# Shaping a minibinder for an Archangium nuclear transport factor 2 family protein

The target is a nuclear transport factor 2 family protein from Archangium, or possibly one domain of it.

Target sequence: MTISNFSARLMFVMSLLVAGQSLASPKKDKDPAFECPKLSKKLSAEEVFTGRMEALLDGNLDLAFCYYAEDAVIVLPGSVVQGREQARIAFMNFGSVFGGLIPHPSSVTIAGEVVLATFSLVTPHASVQDGADTFVIRDGRIQAQTVHASIVFHAP

Starting binder, 65 residues: MSEKEGMIEFLYYLKDILDKQTKELLDNLKKNGDDTPEGINKVFKWRDMVIKELDEMIEELKKEN

Predicted complex (target, then binder):
Amino acid sequence: MTISNFSARLMFVMSLLVAGQSLASPKKDKDPAFECPKLSKKLSAEEVFTGRMEALLDGNLDLAFCYYAEDAVIVLPGSVVQGREQARIAFMNFGSVFGGLIPHPSSVTIAGEVVLATFSLVTPHASVQDGADTFVIRDGRIQAQTVHASIVFHAP
Amino acid sequence: MSEKEGMIEFLYYLKDILDKQTKELLDNLKKNGDDTPEGINKVFKWRDMVIKELDEMIEELKKEN
Repeated sequence: MTISNFSARLMFVMSLLVAGQSLASPKKDKDPAFECPKLSKKLSAEEVFTGRMEALLDGNLDLAFCYYAEDAVIVLPGSVVQGREQARIAFMNFGSVFGGLIPHPSSVTIAGEVVLATFSLVTPHASVQDGADTFVIRDGRIQAQTVHASIVFHAP
Repeated sequence: MSEKEGMIEFLYYLKDILDKQTKELLDNLKKNGDDTPEGINKVFKWRDMVIKELDEMIEELKKEN
């Protein structure tokens, strides 16, 4: 199994872990009264990216995913997560694997509707040495996001 | 440690995560009043499916050397 094929299969296993959460989610996992604030559809790509990132760093996942279009797609090596709610669930499960750490971007490049953010992350089990997300942002919302990372694995 | 050895270690770590998630799901079934034989069987079927994928990945990595 190649490193690139491994990443795709790993993302597939992560999607299986996400699917399991729907079998018996705790009823208080989400604030039942939460509604997204009325975010302007005229927010710039930078404002959307920054708003999402600040919400993630504050631990406010409900707010962070308000910056996504309802039908947004997250493209991973070998898989796709369709829909904002599914993306939110996937992010929670990825967070638990990486100890809940949210990396600050190493660089952010904006070209019209497109944002490229690079990042690195160190956890006890693995490091992301050169991670890159691309966001397509239109009408003040993330319409698509791609995720790619080079992962170096550690012995415990 | 080789990158392949690190990949295998990470897959075992995911098996540990799966064990914890399975326990949490069973506890949530009980809390929700959904700990019926059907509900419990769905959780174990899911766990077995994930284990199968993880074990296949581990075996494929071992066969490459």

The site centres on the target's largely hydrophobic N-terminal helical stretch, which also carries the charged R9, and on a patch around target V97, H125 and F153. The binder lays two helices against it. All structures and binding effects here are model predictions, and experiments might show otherwise.

Mutations are always in the binder. Each mutant is made from, and compared with, the best design so far, called the incumbent.

## The middle of the binding face and its rim

Q: Binder Y13 rests on target H125, while binder W46 covers target L17, G20 and L23 and hydrogen-bonds to the L16 backbone. Is Y13N+W46V a gain-of-affinity change?

A: No, it reduces predicted affinity. The binder finds no reliable position on the target. Valine has neither tryptophan's broad ring nor its side-chain hydrogen-bond donor, a plausible cost, though either mutation could be responsible.

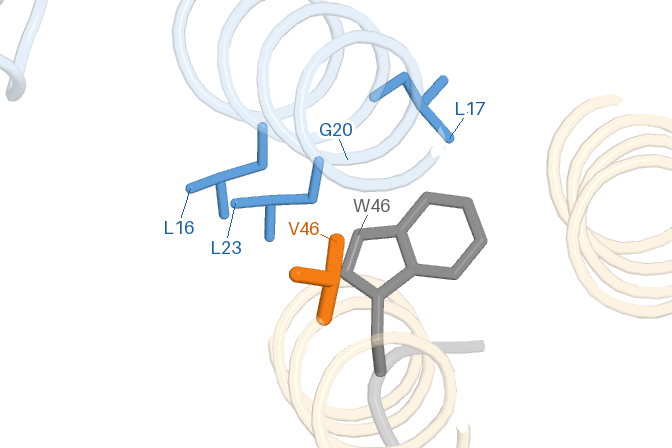
W46V beside target L16, L17, G20 and L23, with the old side chain gray, the new one orange and target residues blue. The close-ups each come from a single predicted structure, whose polar contacts are dashed; only those that persist from model to model count as bonds in the text.

Q: Binder Q21 grazes target L17, Q21 and N93, and binder V50 sits against target L16. Does Q21N+V50Y bind less or more avidly than the incumbent?

A: Less avidly, by prediction. Its placement is too uncertain to read contacts from, but tyrosine may be too bulky for the space that valine fills.

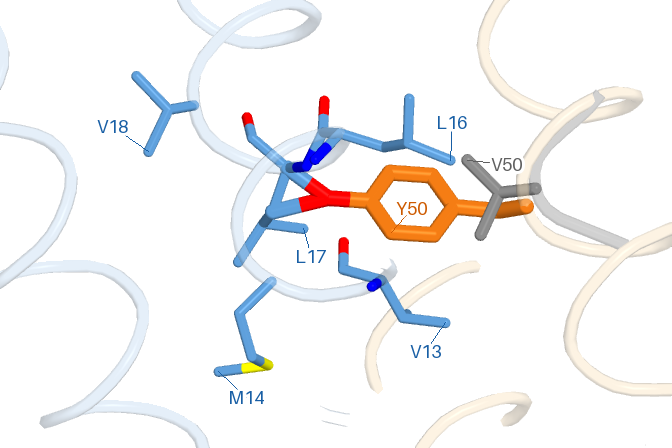
V50Y with target V13, L16 and L17.

Q: Binder Y13 touches target H125, and binder L29 touches target A24. Is the effect of Y13D+L29Q on affinity positive, negative or null?

A: About null, as modelled, so the incumbent stays. Neither new side chain keeps a steady contact, while binder E3 picks up target F153. Both original contacts seem dispensable, which casts suspicion on W46V in the earlier loss.

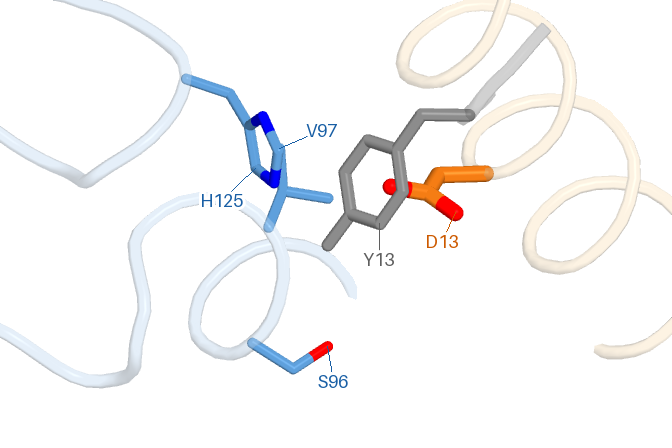
Y13D near target S96, V97 and H125.

Q: Binder F10 nestles among target L10, V97, H125 and F153. Binder E53 forms a salt bridge with target R9 and touches target F12. Does F10M+E53D reduce binding?

A: Yes, predicted binding falls, and no dependable complex emerges. Methionine may fill the pocket less well than a flat ring, and aspartate has less reach than glutamate, but the two effects cannot be separated.

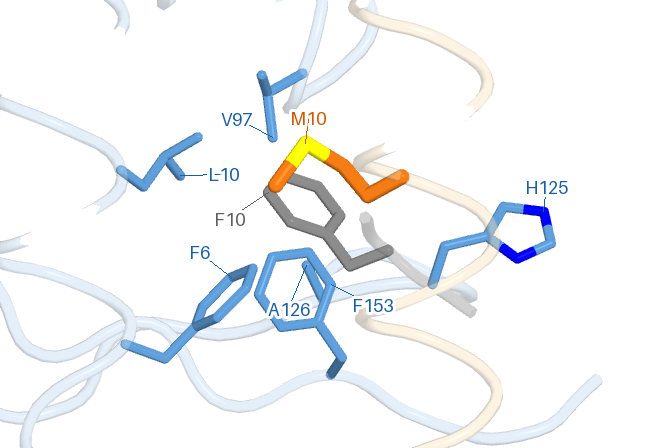
F10M among target L10, V97, H125 and F153.

Q: Q21N+E53Q alters binder Q21, which skims target L17, Q21 and N93, and binder E53, which meets target R9 and F12. Before I order it, does it hurt binding?

A: No, it is predicted to be essentially neutral, and it is not carried forward. Binder Q53 gives up the salt bridge and leans on target V13, while binder N21 stays marginal. Binder E56 and E60 also pair with target R9, perhaps making this bridge expendable. Tolerance of Q21N suggests that V50Y drove the earlier loss.

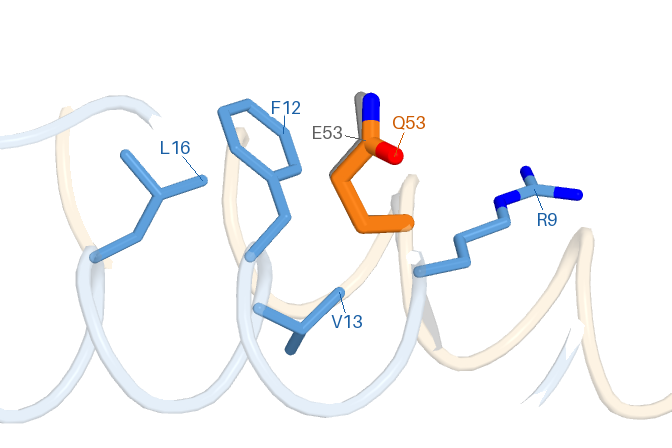
E53Q beside target R9, F12 and V13.

Q: Binder L14 lies against target V97, and binder E60 pairs with target R9. Is L14R+E60Q a gain-of-affinity change?

A: No, computed affinity drops, and the binding arrangement becomes uncertain. Arginine probably pays a price for bringing charge into hydrophobic surroundings, and removing an acid near target R9 may add to it.

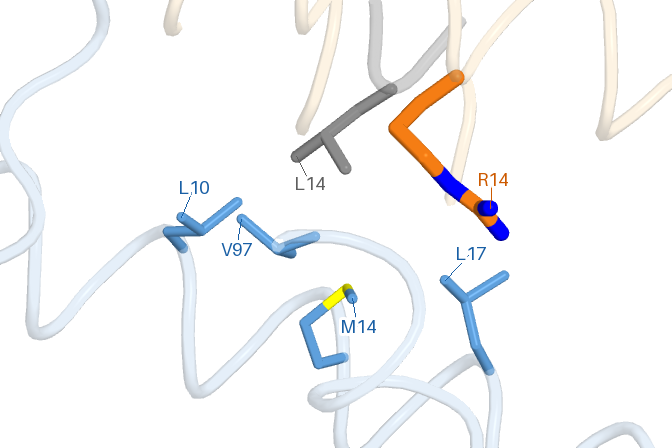
L14R among target L10, M14, L17 and V97.

## The two ends of the site

Q: Binder N32 hydrogen-bonds to the target's S25 backbone and touches its K27, while binder E60 bridges to target R9. Does N32Y+E60D bind less or more avidly than the incumbent?

A: About equally avidly in the prediction, so the starting design remains. Binder Y32 rests on target P26, and binder D60 keeps the salt bridge while touching target M1. Binder N28 loses its hold on target A24 and P26, so gains and losses may cancel.

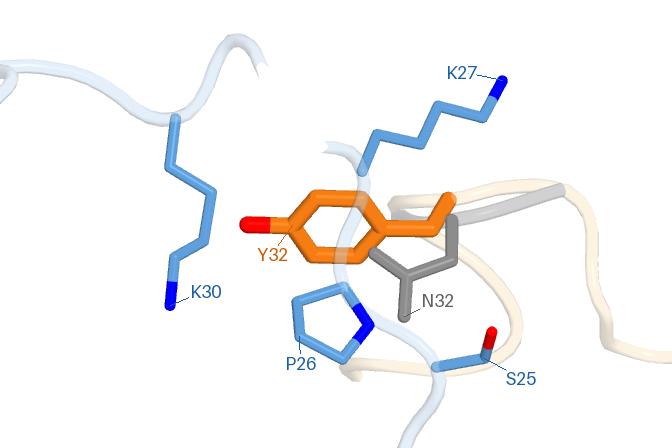
N32Y near target S25, P26 and K27, with the old binder laid onto the new pose.

Q: Binder M7 contacts target I3, F6 and F153, and binder M57 contacts target M1, F6 and R9. Is the effect of M7K+M57I positive, negative or null?

A: Positive for predicted affinity, and this mutant becomes the incumbent. Binder K7 retains target F6 and F153, binder I57 keeps methionine's partners, and binder F10 now reaches target F98. Lysine's hydrocarbon stem can lie against aromatic rings with its charge exposed, and isoleucine is less flexible than methionine. Either could help.

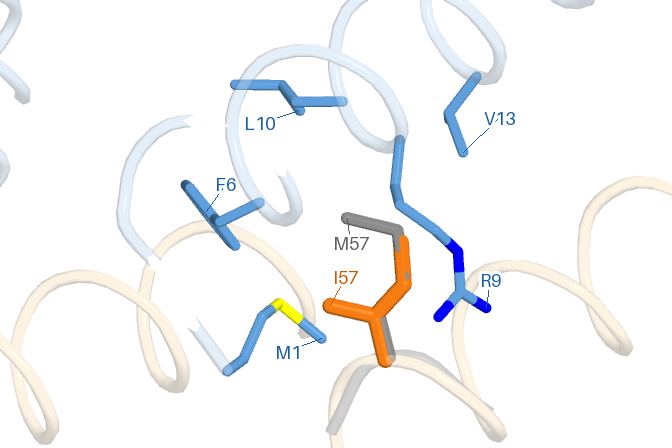
M57I against target M1, F6 and R9.

Q: Binder E9 has no steady partner, whereas binder I57 sits on target M1, F6 and R9. Does E9F+I57W reduce binding?

A: Yes, modelled binding weakens. Binder F9 reaches target P156, and binder W57 spreads over target F6, R9, L10 and V13. However, binder F10 loses target F98, binder Y13 loses a hydrogen bond to the target's V97 backbone, and binder E56 loses its salt bridge. The added bulk may nudge the binder off better contacts.

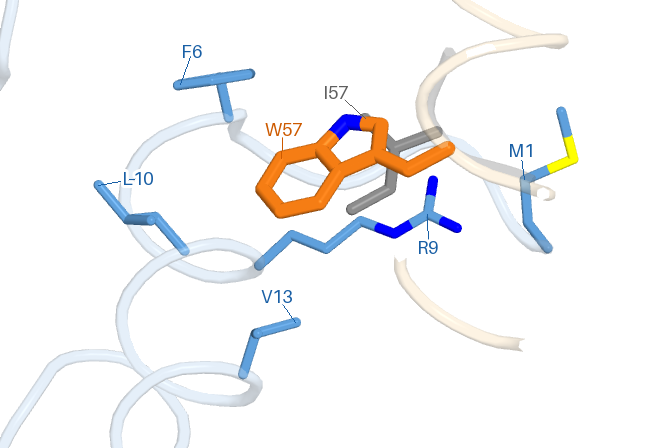
I57W with target F6, R9, L10 and V13.

Q: Binder G6 only brushes target F153 and H154, and binder E9 holds nothing steadily. Before G6W+E9L goes on the order sheet, does it hurt binding?

A: Yes, binding is predicted to suffer. Binder W6 meets target H125, F153 and P156, while binder L9 finds no lasting partner. Binder F10 loses target F98 and H125, suggesting that tryptophan competes with it for room.

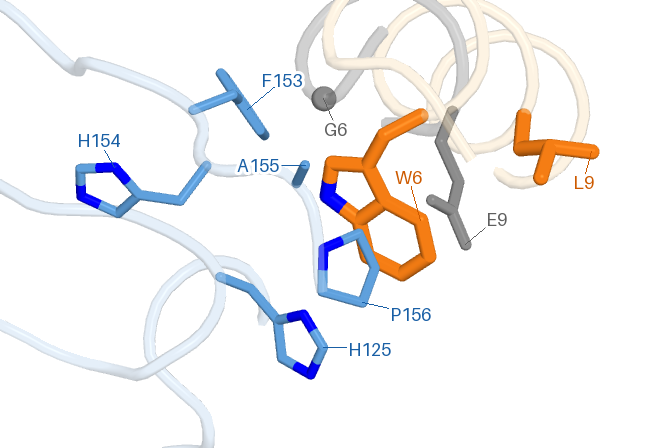
G6W+E9L near target H125, F153, H154 and P156.

## Along the target's N-terminal helical stretch

Q: Binder Q21 lies at the fringe of target L17, Q21 and N93, and binder E56 pairs with target R9. Is Q21L+E56L a gain-of-affinity change?

A: No, predicted affinity falls sharply, with no trustworthy docking to inspect. Two polar side chains become greasy and a salt bridge becomes impossible, but which change matters more is unclear.

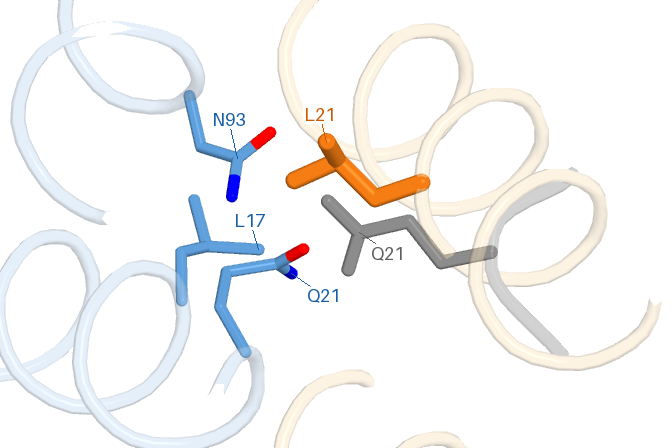
Q21L beside target L17, Q21 and N93.

Q: Binder K7 lies on target F6 and F153, and binder N32 hydrogen-bonds with target S25 and K27. Does K7V+N32E bind less or more avidly than the incumbent?

A: Far less avidly, as computed, and the binder's position is unresolved. Valine is shorter than lysine or methionine and less suited to a helix, so it may miss the aromatic rings. Glutamate also lacks asparagine's hydrogen-bond donor, although the tolerated N32Y argues against that as the sole cause.

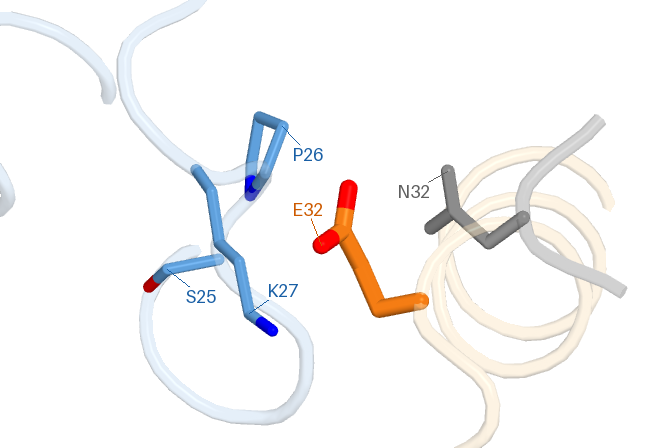
N32E by target S25, P26 and K27.

Q: Binder V43 just reaches target L23, and binder L54 presses on target V13. Is the effect of V43N+L54W positive, negative or null?

A: Strongly negative in the prediction, leaving no credible bound arrangement. Tryptophan may overcrowd the close fit at target V13, and asparagine is a poor match for a leucine neighbour.

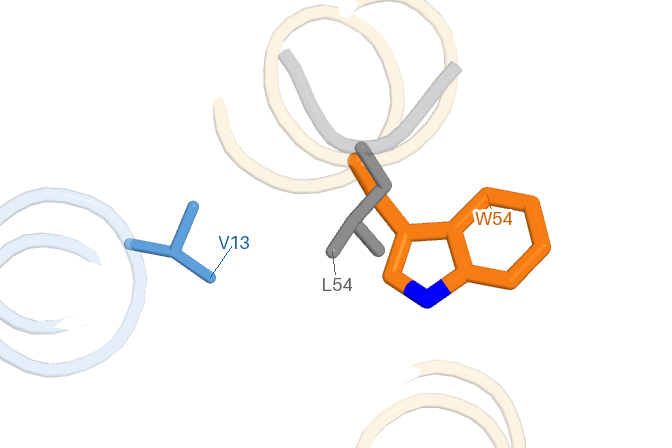
L54W next to target V13.

Q: Binder E9 lacks a stable contact, and binder I57 touches target M1, F6 and R9. Does E9S+I57M reduce binding?

A: No, predicted binding holds, and the incumbent stays. Binder S9 grazes target P156, while binder M57 covers target F6, R9 and L10. Restoring methionine seems to cost little, hinting that M7K mattered in the earlier gain, though E9S clouds the comparison.

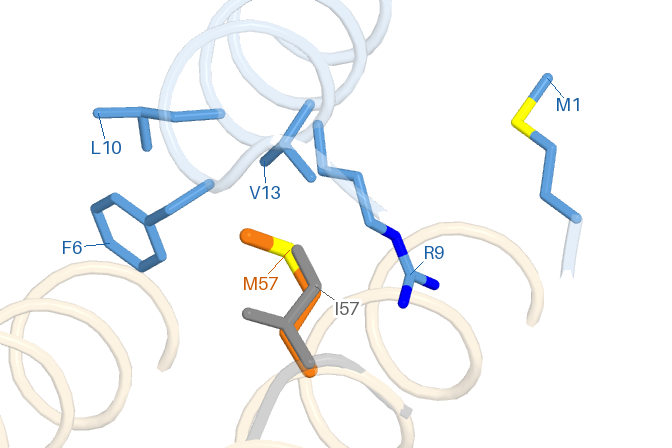
I57M among target M1, F6, R9 and L10.

## The target's aromatic patch and the flanking contacts

Q: Binder E3 lightly touches target I151, V152 and F153, as binder Q21 does target L17, Q21 and N93. Before I order E3S+Q21L, does it hurt binding?

A: Yes, expected binding suffers badly, and the complex is poorly defined. Such faint original contacts do not explain the loss. Both mutants containing Q21L fare very poorly, making it the suspect, although it never appears alone.

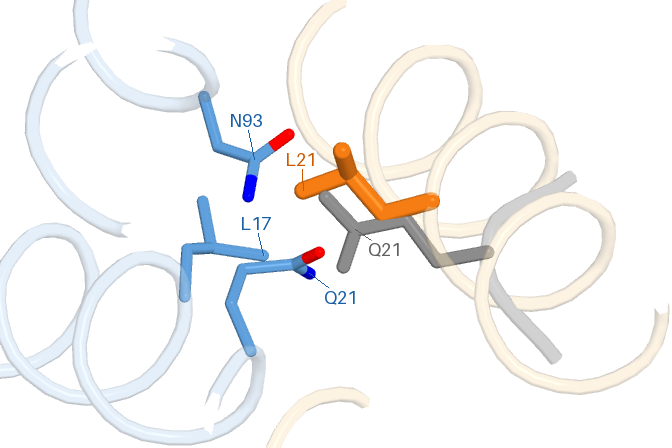
Q21L with target L17, Q21 and N93.

Q: Binder G6 skims target F153 and H154, while binder N28 touches target A24 and hydrogen-bonds to its backbone. Is G6A+N28K a gain-of-affinity change?

A: Yes, predicted affinity improves, and both mutations join the incumbent. Binder A6 settles against target F153 and H154, and binder E3 gains a hydrogen bond to the target's F153 backbone. Binder K28 still touches target A24, whose backbone now bonds to binder N32 instead. Alanine may steady the helix and fill a gap too small for tryptophan, but the credit could belong to either mutation.

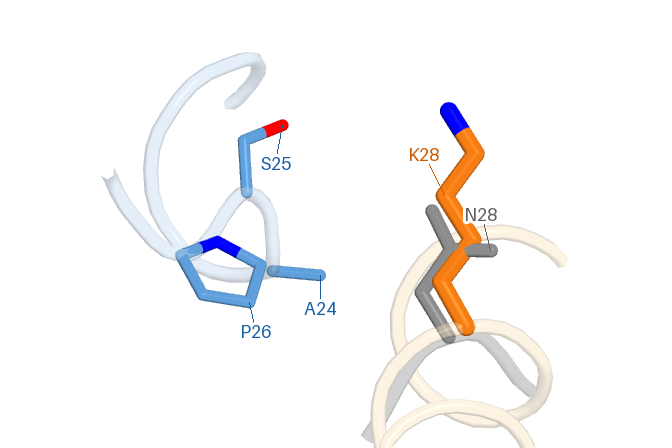
N28K near target A24, S25 and P26.

Q: Binder E3 now lies on target V152 and F153, bonding to the latter's backbone, and binder E53 meets target R9 and F12. Does E3F+E53K bind less or more avidly than the incumbent?

A: Much less avidly, by prediction, with no reliable placement. Phenylalanine's side chain cannot make that hydrogen bond, and lysine may repel target R9 in a way that neutral glutamine does not.

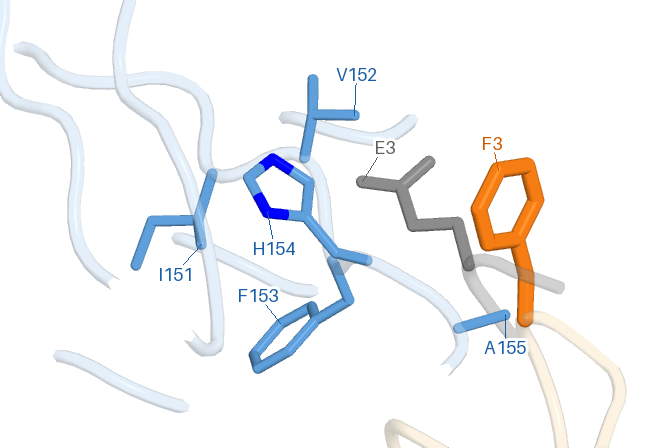
E3F alongside target I151, V152 and F153.

Q: Binder F10 is surrounded by target L10, V97, F98, H125 and F153. Binder W46 spans target L17, G20 and L23 and bonds to the L16 backbone. Is the effect of F10H+W46L positive, negative or null?

A: Negative, with a large predicted loss and no settled binding mode. Histidine is smaller and more polar than phenylalanine, and leucine lacks tryptophan's ring and donor. With the earlier losses, this suggests two aromatic anchors, though neither is tested alone.

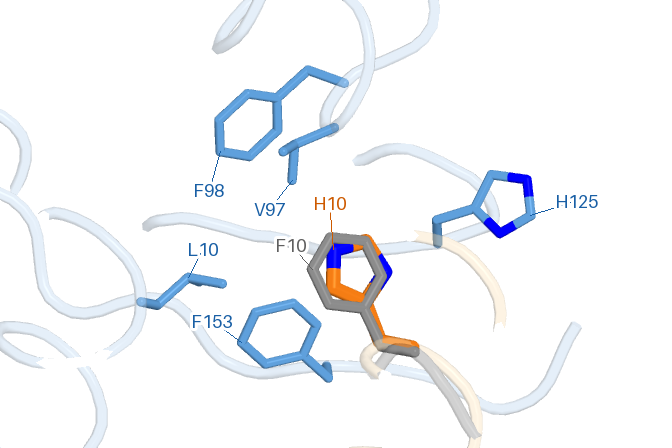
F10H among target L10, V97, F98, H125 and F153.

Q: Binder Y13 touches target V97 and H125 and hydrogen-bonds to the V97 backbone, while binder I17 has no steady partner. Does Y13H+I17Y reduce binding?

A: No, it increases predicted binding, and the mutant becomes the incumbent. Binder H13 preserves tyrosine's contacts. Binder Y17 reaches target L17, N93, S96 and V97 and hydrogen-bonds to that N93. Its longer, hydroxyl-tipped side chain offers a plausible explanation, although the two mutations are not separated.

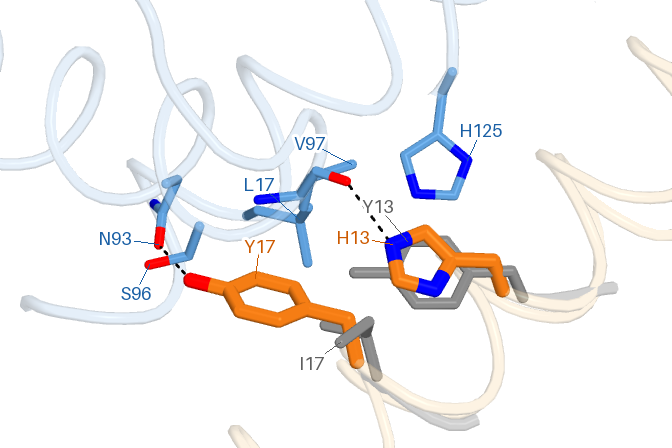
Y13H+I17Y with target L17, N93, S96, V97 and H125.

## The whole interface

The best design carries G6A+M7K+Y13H+I17Y+N28K+M57I. It is predicted to bind far better than the starting design, and its interface is modelled with confidence.

Final binder: MSEKEAKIEFLYHLKDYLDKQTKELLDKLKKNGDDTPEGINKVFKWRDMVIKELDEIIEELKKEN

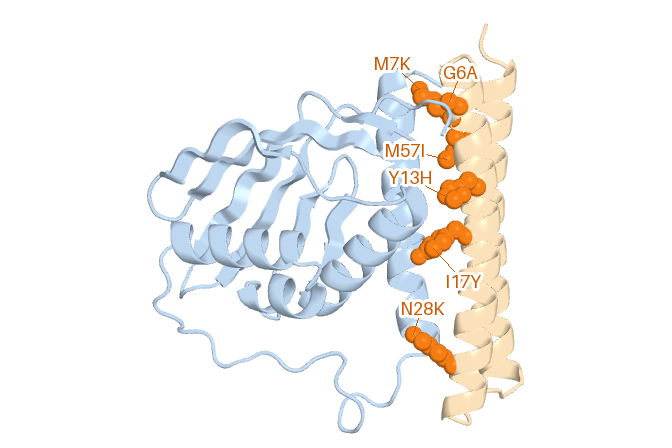
The final complex, with the target pale blue, the binder pale orange and side chains that differ from the start as orange spheres.

The predictions favor a hydrophobic face built around binder F10, in the pocket by target V97 and F153, and binder W46, across target L17, G20 and L23. Moderate nonpolar side chains suit binder positions 14, 50, 54 and 57, with isoleucine or methionine acceptable at 57. Acids at binder 53, 56 and 60 complement target R9, though glutamine at 53 and aspartate at 60 appear tolerable.

Around that core, the predictions favor a binder with alanine at 6, lysines at 7 and 28, histidine at 13 and a tyrosine at 17 that reaches target N93. They also favor keeping binder E3 for its hydrogen bond to the target backbone, and a polar amide at binder 21.

Because mutations come in pairs, the warnings are inferences. The predictions disfavor large aromatics at binder 6, 50, 54 and 57, positive charge at 14 or 53, valine at 7, leucine at 21, and smaller replacements for F10 or W46. Extra contact appears most useful when it leaves the existing anchors in place.